A glutamate sits beside a patch of leucine and valine side chains on the helical face of the target, a GAF domain-containing protein from Paenibacillus. A 75-residue minibinder meets this face mainly through its second helix. All structures and binding effects here are computed, and none is measured.

Target: MTKEERDVAAVELLKLLLTSTDSDVAALGEAEAETRKLKWLLVEGGASPRTERIRQKMSDGLTGSALRSGRVIKLDSGLADKDFFKLGEAIVLTERLRAAAALPLYPSKHHALVAIIGRRRDESYSAAAMSRADEVGRLLSACWRSDAQ

Starting binder: MAEKVQEMLEKLFEIYLKKEGIKFLSKKKRKKYFFKFVIKYFNVVYKLVEEYEKKTGKSVNDPKFLKKVAKKIFN

A model of the two together, with the target as the first chain:
Amino acid sequence: MTKEERDVAAVELLKLLLTSTDSDVAALGEAEAETRKLKWLLVEGGASPRTERIRQKMSDGLTGSALRSGRVIKLDSGLADKDFFKLGEAIVLTERLRAAAALPLYPSKHHALVAIIGRRRDESYSAAAMSRADEVGRLLSACWRSDAQ
Amino acid sequence: MAEKVQEMLEKLFEIYLKKEGIKFLSKKKRKKYFFKFVIKYFNVVYKLVEEYEKKTGKSVNDPKFLKKVAKKIFN
Repeated sequence: MTKEERDVAAVELLKLLLTSTDSDVAALGEAEAETRKLKWLLVEGGASPRTERIRQKMSDGLTGSALRSGRVIKLDSGLADKDFFKLGEAIVLTERLRAAAALPLYPSKHHALVAIIGRRRDESYSAAAMSRADEVGRLLSACWRSDAQ
Repeated sequence: MAEKVQEMLEKLFEIYLKKEGIKFLSKKKRKKYFFKFVIKYFNVVYKLVEEYEKKTGKSVNDPKFLKKVAKKIFN
């Protein structure tokens, strides 16, 4: 699988992630250990051109918590705007998300990716939606494993 | 749940190939066709599996359920 074929497949899977979880935004990020930064490789459903240019510390926000713990980190509904700011998750602020979840993805031992899904409405993700997100996340990871071959 | 849906999609894909009379696919073409199949049918299959397990408490490994799903999505 070429890099271009991988990127096309990943875009389709991010679109599937949007529809399967009823999300407004889905993004795939890469954690670079050398720079300690997270960058967004692909963004679907974004409203701002700045979203793709976000660079943040890989330790920050929901995505940092997900990468550090190896667990899905879900933002519950009902948070005030000031609490959203304290999360330190730039994509939540830039895209005006009111609900979000970060899914850590590990295609290989030395390569860490993270997916984020988000809703502009204040409705947190159900267990069923998170189960669907987990399955699509596995397909996303497989794209990077297939590319490494 | 995730492995159950993936397994179901694989089995449905085999049924689809038989119905279309497709006997011979290269490994590369098979992966491409299956990927498109997954994109098209993931949401509907996932919903049917969730409903079946919720209503019946039964495993989706039932061959009768597989045939029922195939009839529903390919017609």

Each mutant is built on the baseline, the best design so far, and compared with it. The starting binder is the first baseline.

## Mutant 1: Ile39Val

The binder's Ile39, in helix 2, rests against the target's Glu12 and Leu16. With valine there, predicted affinity is lower, and the complex cannot be modelled reliably. Valine is one carbon shorter and may not reach as well across the interface.

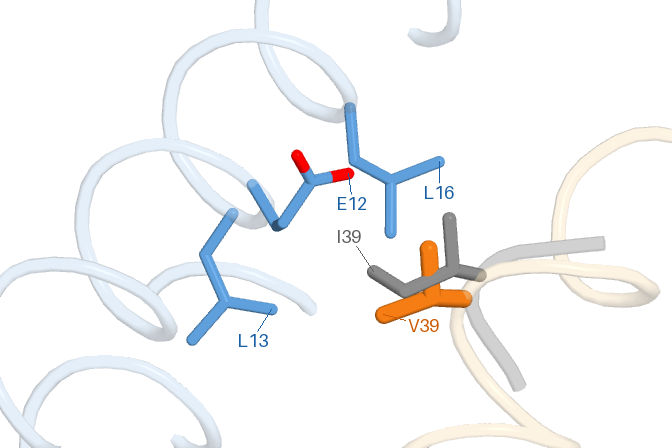
Ile39Val near the target's Glu12, Leu13 and Leu16, with the old side chain gray, the new one orange and target residues blue. Each close-up shows one of several predicted models, with close polar atoms joined by dashes; the text counts only contacts that most of the models share.

## Mutant 2: Phe42Arg/Glu50Val

Further along helix 2, Phe42 lies against the target's Leu16, Ser20, Glu135 and Val136, while Glu50 forms a salt bridge with its Arg132. The pair of edits is strongly disfavored by the calculation, and no dependable binding mode emerges. Putting a charge on a largely nonpolar patch and removing the salt bridge could both contribute.

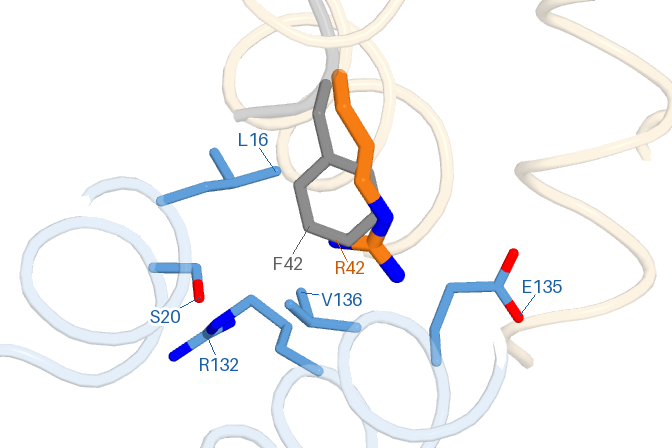
Phe42Arg, laid onto the earlier pose, with the target's Leu16, Glu135 and Val136.

## Mutant 3: Ala2Glu

Ala2, in the binder's N-terminal loop, touches the target's Glu135. Predicted binding is greatly reduced by the edit. The binder's placement becomes uncertain, but repulsion between neighboring carboxylates is a plausible cause.

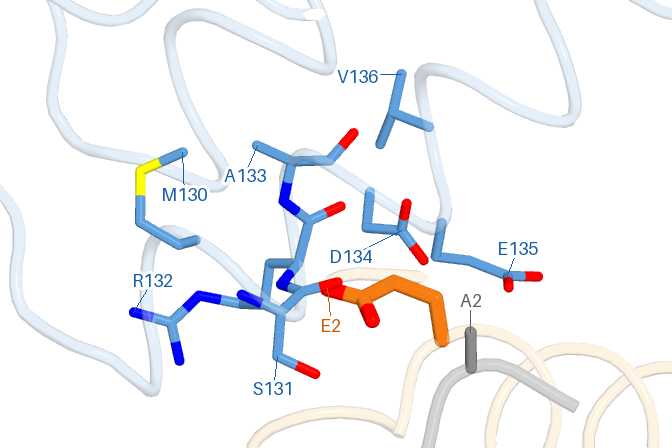
Ala2Glu, laid onto the earlier pose, near the target's Asp134 and Glu135.

## Mutant 4: Phe35Lys/Asn43Ala

In helix 2, Phe35 covers the target's Ala9, Glu12 and Leu13, and Asn43 hydrogen-bonds to the target's Thr19 and touches its Ser20. This mutant ranks lower. The binder sits differently, with Lys35 making no consistent contact and Ala43 moving onto the target's Glu12, Leu13 and Leu16. Either the lost ring or the lost hydrogen bond may have been holding the original arrangement.

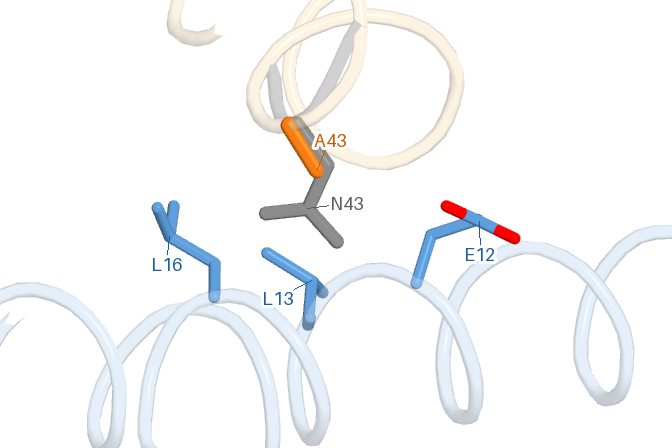
Asn43Ala, with the old binder laid onto the new pose, beside the target's Glu12, Leu13 and Leu16.

## Mutant 5: Phe42Met

This edit replaces the binder's ring at the target's Leu16, Ser20, Glu135 and Val136 with a flexible, still nonpolar chain. The predicted effect is negative, and the model settles on no clear pose. Hydrophobicity alone seems insufficient, so the flat, rigid shape probably matters.

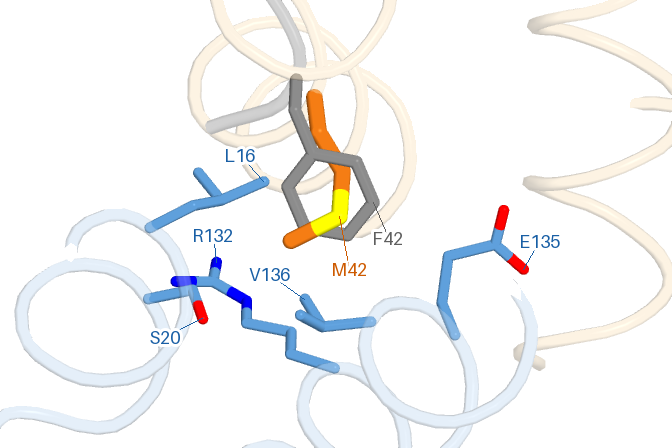
Phe42Met among the target's Leu16, Ser20, Glu135 and Val136.

## Mutant 6: Glu50Ala

Here the binder gives up only the carboxylate that pairs with the target's Arg132. Predicted affinity is much lower, and the docking becomes unreliable. The salt bridge likely helps locate this end of helix 2 in the starting design.

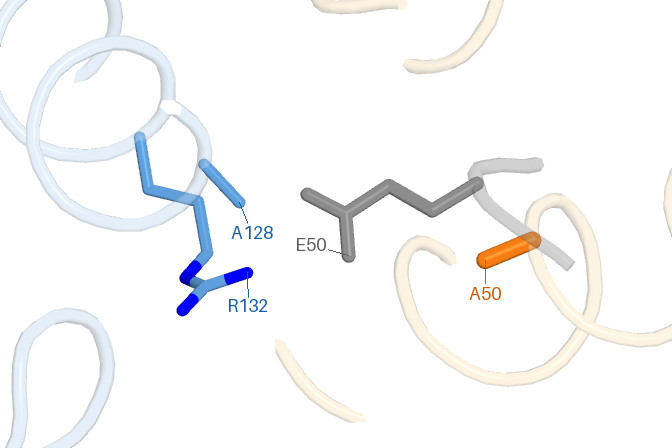
Glu50Ala near the target's Ala128 and Arg132.

## Mutant 7: Ala2Gln

The binder's alanine next to the target's Glu135 now becomes a neutral amide. Predicted binding is essentially unchanged, so the baseline stays. Gln2 touches the target's Glu135 and Arg138. Since glutamine is about the size of glutamate, the trouble with Ala2Glu was probably charge.

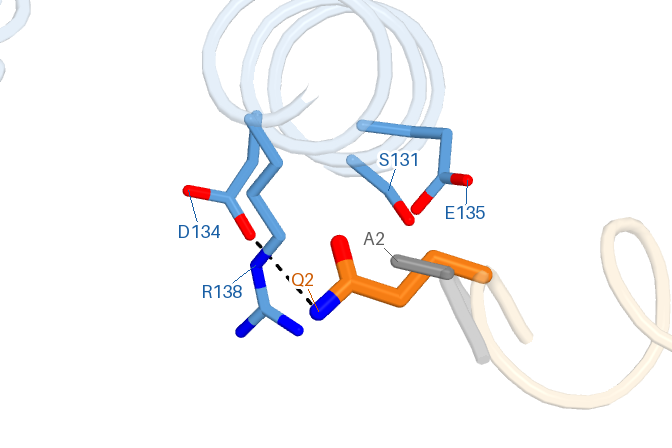
Ala2Gln beside the target's Glu135 and Arg138.

## Mutant 8: Glu3Ala

Glu3, in the same binder loop, only grazes the target's Arg138. The mutant ranks about level with the baseline and is not kept. Ala3 brushes the target's Glu135 instead, suggesting that this side chain contributes little in the starting pose.

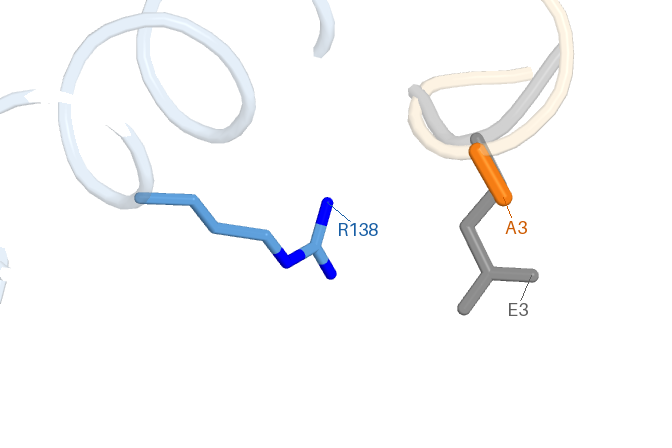
Glu3Ala near the target's Arg138.

## Mutant 9: Glu50Val

Valine again replaces the binder's salt-bridge partner for the target's Arg132, this time alone. It is disfavored by the calculation, and no trustworthy pose results. Like alanine, valine cannot pair with arginine. The drop is smaller than for Phe42Arg/Glu50Val, which suggests that Arg42 carried its own cost.

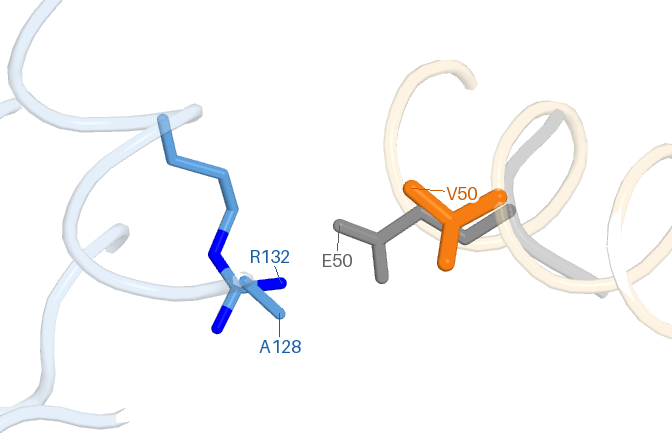
Glu50Val, laid onto the earlier pose, near the target's Ala128 and Arg132.

## Mutant 10: Asn43Leu

The binder's Asn43 hydrogen-bonds to the target's Thr19 and touches its Ser20. With leucine, predicted binding is reduced. Leu43 meets the target's Leu16 and Ser20 but cannot make the hydrogen bond, which may explain the loss. Elsewhere, the binder's Glu3, Val5 and Gln6 engage the target's Arg138, Glu135 and Leu139, respectively, while Phe35 leaves the target's Ala9 and Glu12.

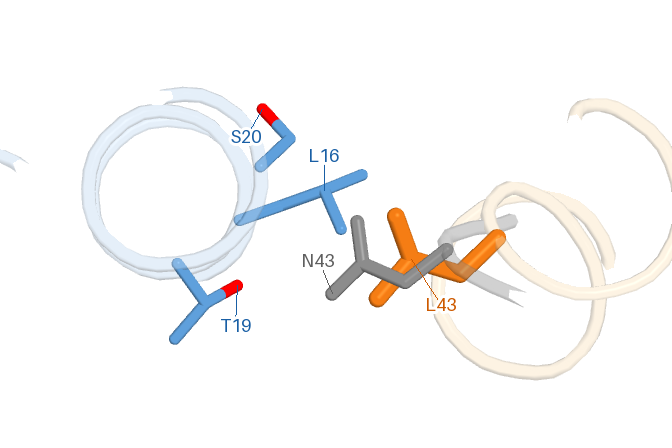
Asn43Leu with the target's Leu16, Thr19 and Ser20.

## Mutant 11: Met1Ile

The binder's first residue makes only glancing contact with the target's Ser131. With isoleucine, the predicted effect is strongly negative, and the pose is left undetermined. So slight a contact does not explain so large a loss.

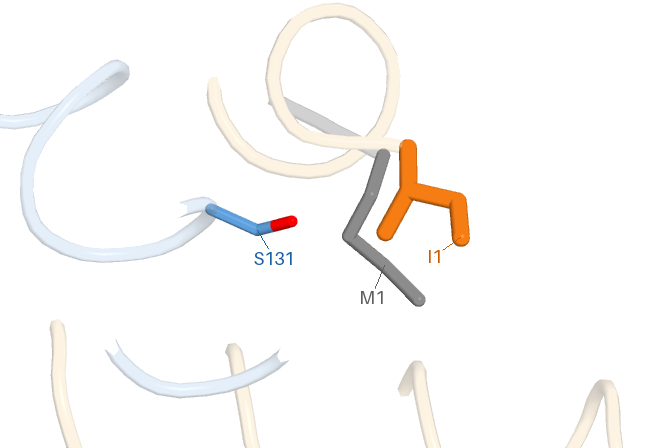
The binder's Met1Ile edit near the target's Ser131.

## Mutant 12: Lys28Gly

Lys28, early in helix 2, just reaches the target's Glu5. Predicted affinity is much higher with glycine, and this mutant becomes the baseline.

Gly28 itself only skims the target's Met1, but the interface shifts. The binder's Ala2 leaves the target's Glu135, which now hydrogen-bonds to the backbone of binder Val5. The binder's Glu3 and Gln6 meet the target's Arg138 and Leu139. Phe35 gives up the target's Ala9 and Glu12 and lies among its Leu13, Leu139, Ala142 and Cys143.

Removing the long side chain may let helix 2 seat better. Asn43Leu made much the same contact exchanges and ranked lower, however, so they cannot be the whole explanation.

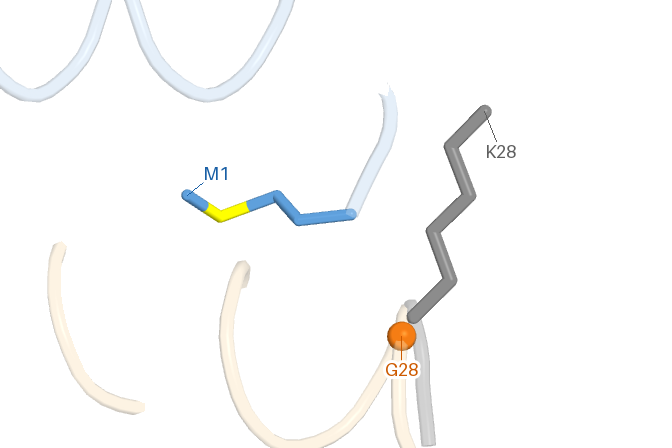
Lys28Gly, with the old binder laid onto the new pose, near the target's Met1.

## Mutant 13: Phe42Tyr

In the new baseline, the binder's Phe42 contacts the target's Leu16, Glu135, Val136 and Leu139. Adding a hydroxyl is heavily disfavored by the calculation. Tyr42 hydrogen-bonds to Glu135 but loses Leu139. The binder's Val5 loses its backbone bond to Glu135, and its Lys31 lets go of the target's Cys143. The hydroxyl may compete for the glutamate and unseat the binder.

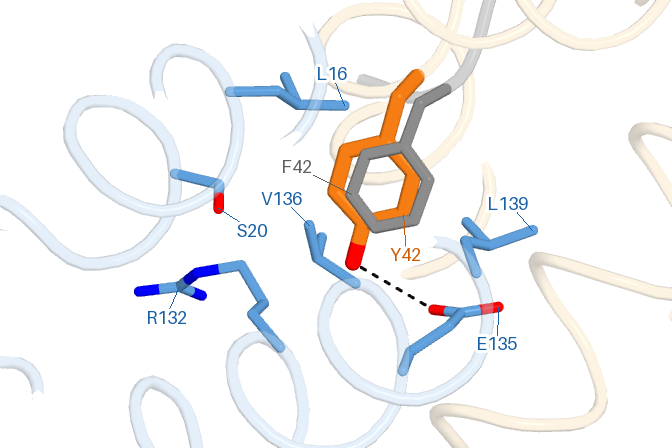
Phe42Tyr among the target's Leu16, Glu135, Val136 and Leu139.

## Mutant 14: Phe35Leu/Phe42Leu

These two binder rings span the target's nonpolar patch, Phe35 at Leu13, Leu139, Ala142 and Cys143, and Phe42 at Leu16, Glu135, Val136 and Leu139. The double leucine mutant ranks far lower and has no well-defined pose. Leucines probably fill the space less well, though the loss cannot be assigned to either edit.

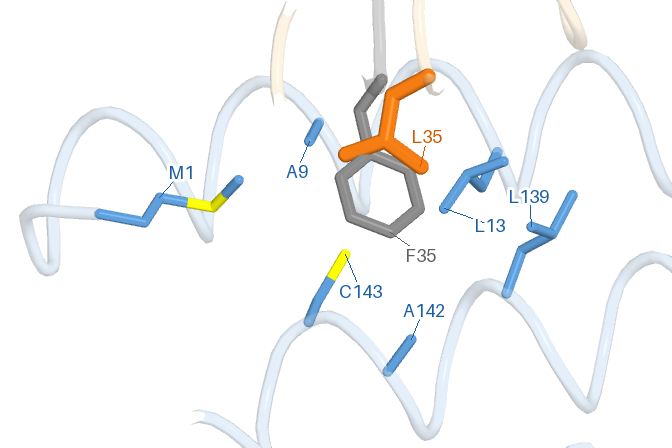
Phe35Leu with the target's Leu13, Leu139, Ala142 and Cys143.

## Mutant 15: Val38Tyr

The binder's Val38 sits between those rings, against the target's Leu139. Tyrosine gives a lower predicted affinity. It reaches the target's Leu16 as well, but the binder's Gln6 loses Leu139, and its Lys31 loses the target's Met1 and a hydrogen bond to the Ala142 backbone. Phe35 regains the target's Ala9 and Glu12, as though the added bulk pushes the helix back toward its starting position.

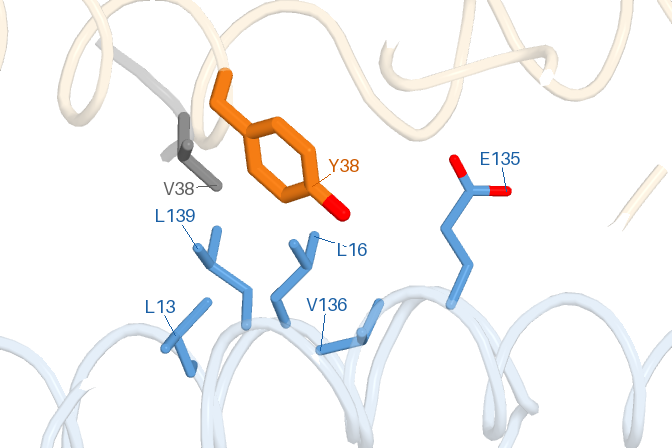
Val38Tyr near the target's Leu16 and Leu139.

## Mutant 16: Ile39Arg/Tyr46Trp

The binder's Ile39 now lies against the target's Glu12 and Leu13, and Tyr46 against its Arg132 and Glu135. Predicted binding is sharply reduced in the double mutant. Arg39 forms a salt bridge with Glu12 but leaves Leu13, and Trp46 adds contact with the target's Ser131. The binder's Glu3 and Val5 lose their bonds to the target's Arg138 and Glu135. Either larger side chain could be displacing the binder.

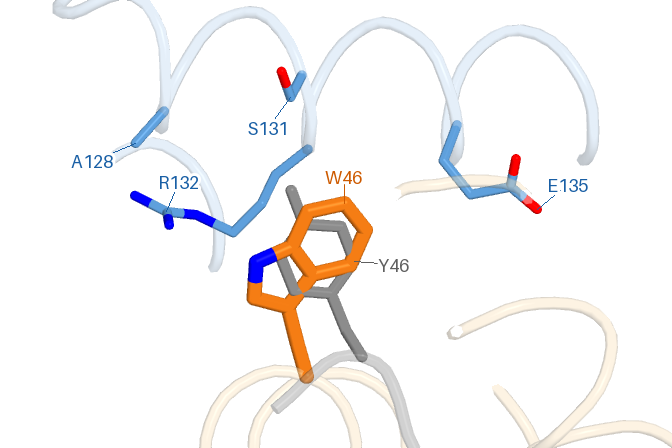
Tyr46Trp beside the target's Ser131, Arg132 and Glu135.

## Mutant 17: Lys27Pro/Val38Ala

The binder's Lys27, near the start of helix 2, has marginal contact with the target's Ala148, and Val38 touches the target's Leu139. The predicted effect is positive, and both edits enter the baseline. Pro27 has no lasting target contact, while Ala38 keeps Leu139. Proline may steady the helix's first turn and alanine may allow a closer approach, but neither is tested alone.

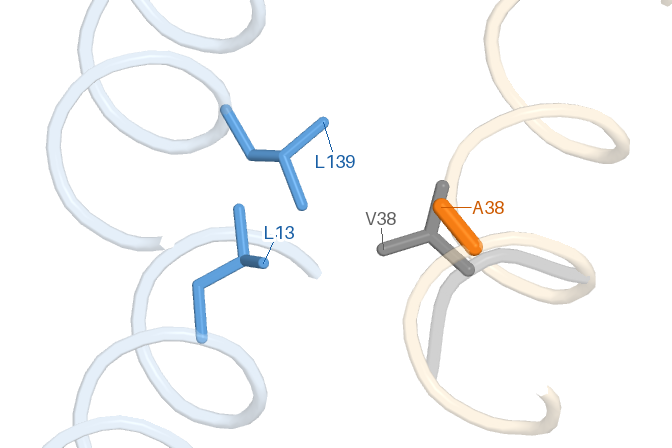
Val38Ala near the target's Leu13 and Leu139.

## Mutant 18: Ala38Met/Tyr46Phe

The binder's Ala38 touches the target's Leu139, while Tyr46 hydrogen-bonds to the target's Ser131 and lies along its Arg132 and Glu135. With both replaced, predicted affinity is far lower. Met38 keeps Leu139, but Phe46 loses Ser131. The binder's Glu3 also leaves the target's Arg138, and its Lys4 loses a backbone bond to Glu135. Bulk at 38, the missing hydroxyl at 46, or both may be responsible.

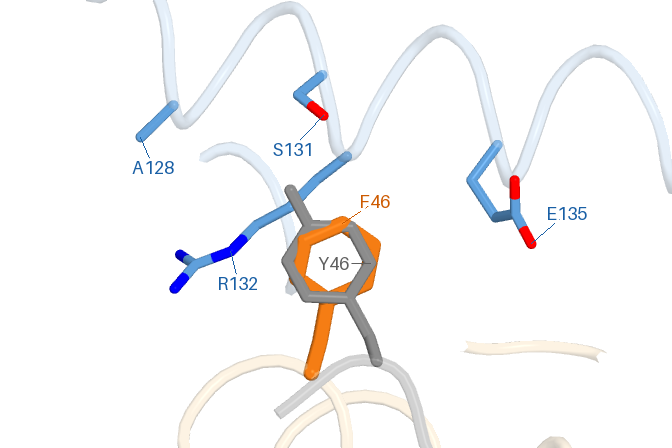
Tyr46Phe beside the target's Ser131, Arg132 and Glu135.

## Mutant 19: Glu3Gly

In this baseline, the binder's Glu3 forms a salt bridge with the target's Arg138. Glycine is favored by the calculation and is kept. Gly3 only lightly touches the target's Glu135 and Arg138, but the backbone of the binder's Met1 gains a hydrogen bond to Arg138. Alanine made no difference in the starting design, so glycine's flexibility may be what helps, although the baselines differ.

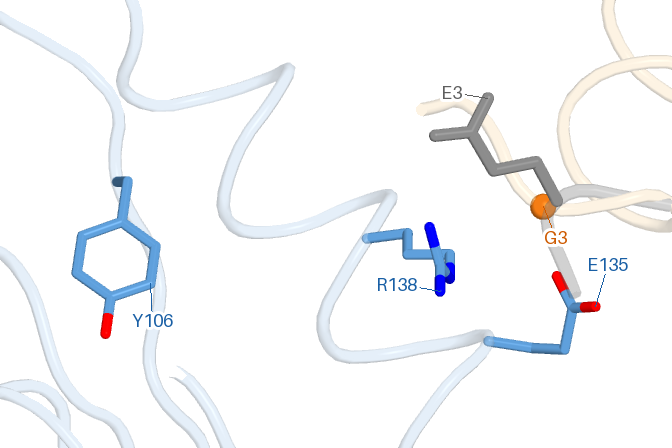
Glu3Gly near the target's Glu135 and Arg138.

## What this target wants

The best design carries Glu3Gly/Lys27Pro/Lys28Gly/Val38Ala. It ranks far higher than the starting binder, and its interface is modelled with confidence.

Final binder: MAGKVQEMLEKLFEIYLKKEGIKFLSPGKRKKYFFKFAIKYFNVVYKLVEEYEKKTGKSVNDPKFLKKVAKKIFN

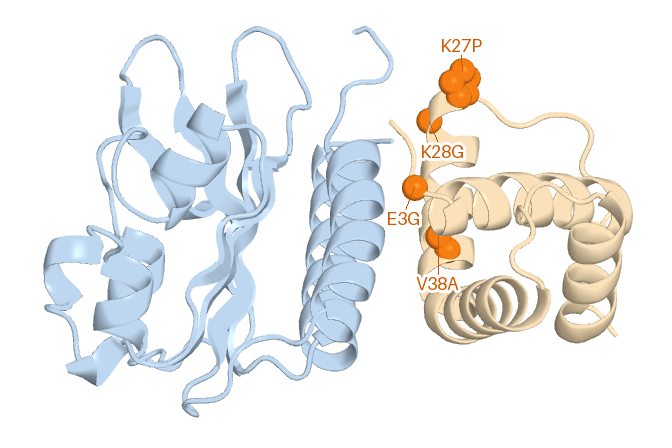
The final complex, with the target pale blue, the binder pale orange and the side chains that differ from the start as orange spheres.

The predictions favor a nonpolar stripe on binder helix 2, laid over the target's Leu13, Leu16, Val136 and Leu139. That means phenylalanine at 42, where methionine and tyrosine both rank lower, and isoleucine at 39. Phe35 and Tyr46, with its hydrogen bond to the target's Ser131, also look worth keeping, as does a small residue at 38, though much of that evidence comes from paired edits.

Polar contacts frame the stripe. The binder's N-terminal backbone hydrogen-bonds to the target's Glu135 and Arg138. Its Lys31 bonds to the backbone of the target's Ala142, Cys143 and Arg145 and pairs with Asp147, while its Lys32 pairs with the target's Glu5. Glycine is favored at binder positions 28 and 3.

The calculations argue against an acid at binder position 2, isoleucine at 1 and bulk at 38. They also disfavor nonpolar replacements for the binder's Asn43 and Glu50 in the starting design, although neither is among the final interface's main contacts. Above all, they give little reason to add a hydrogen bond or salt bridge at the expense of the fit along the nonpolar patch.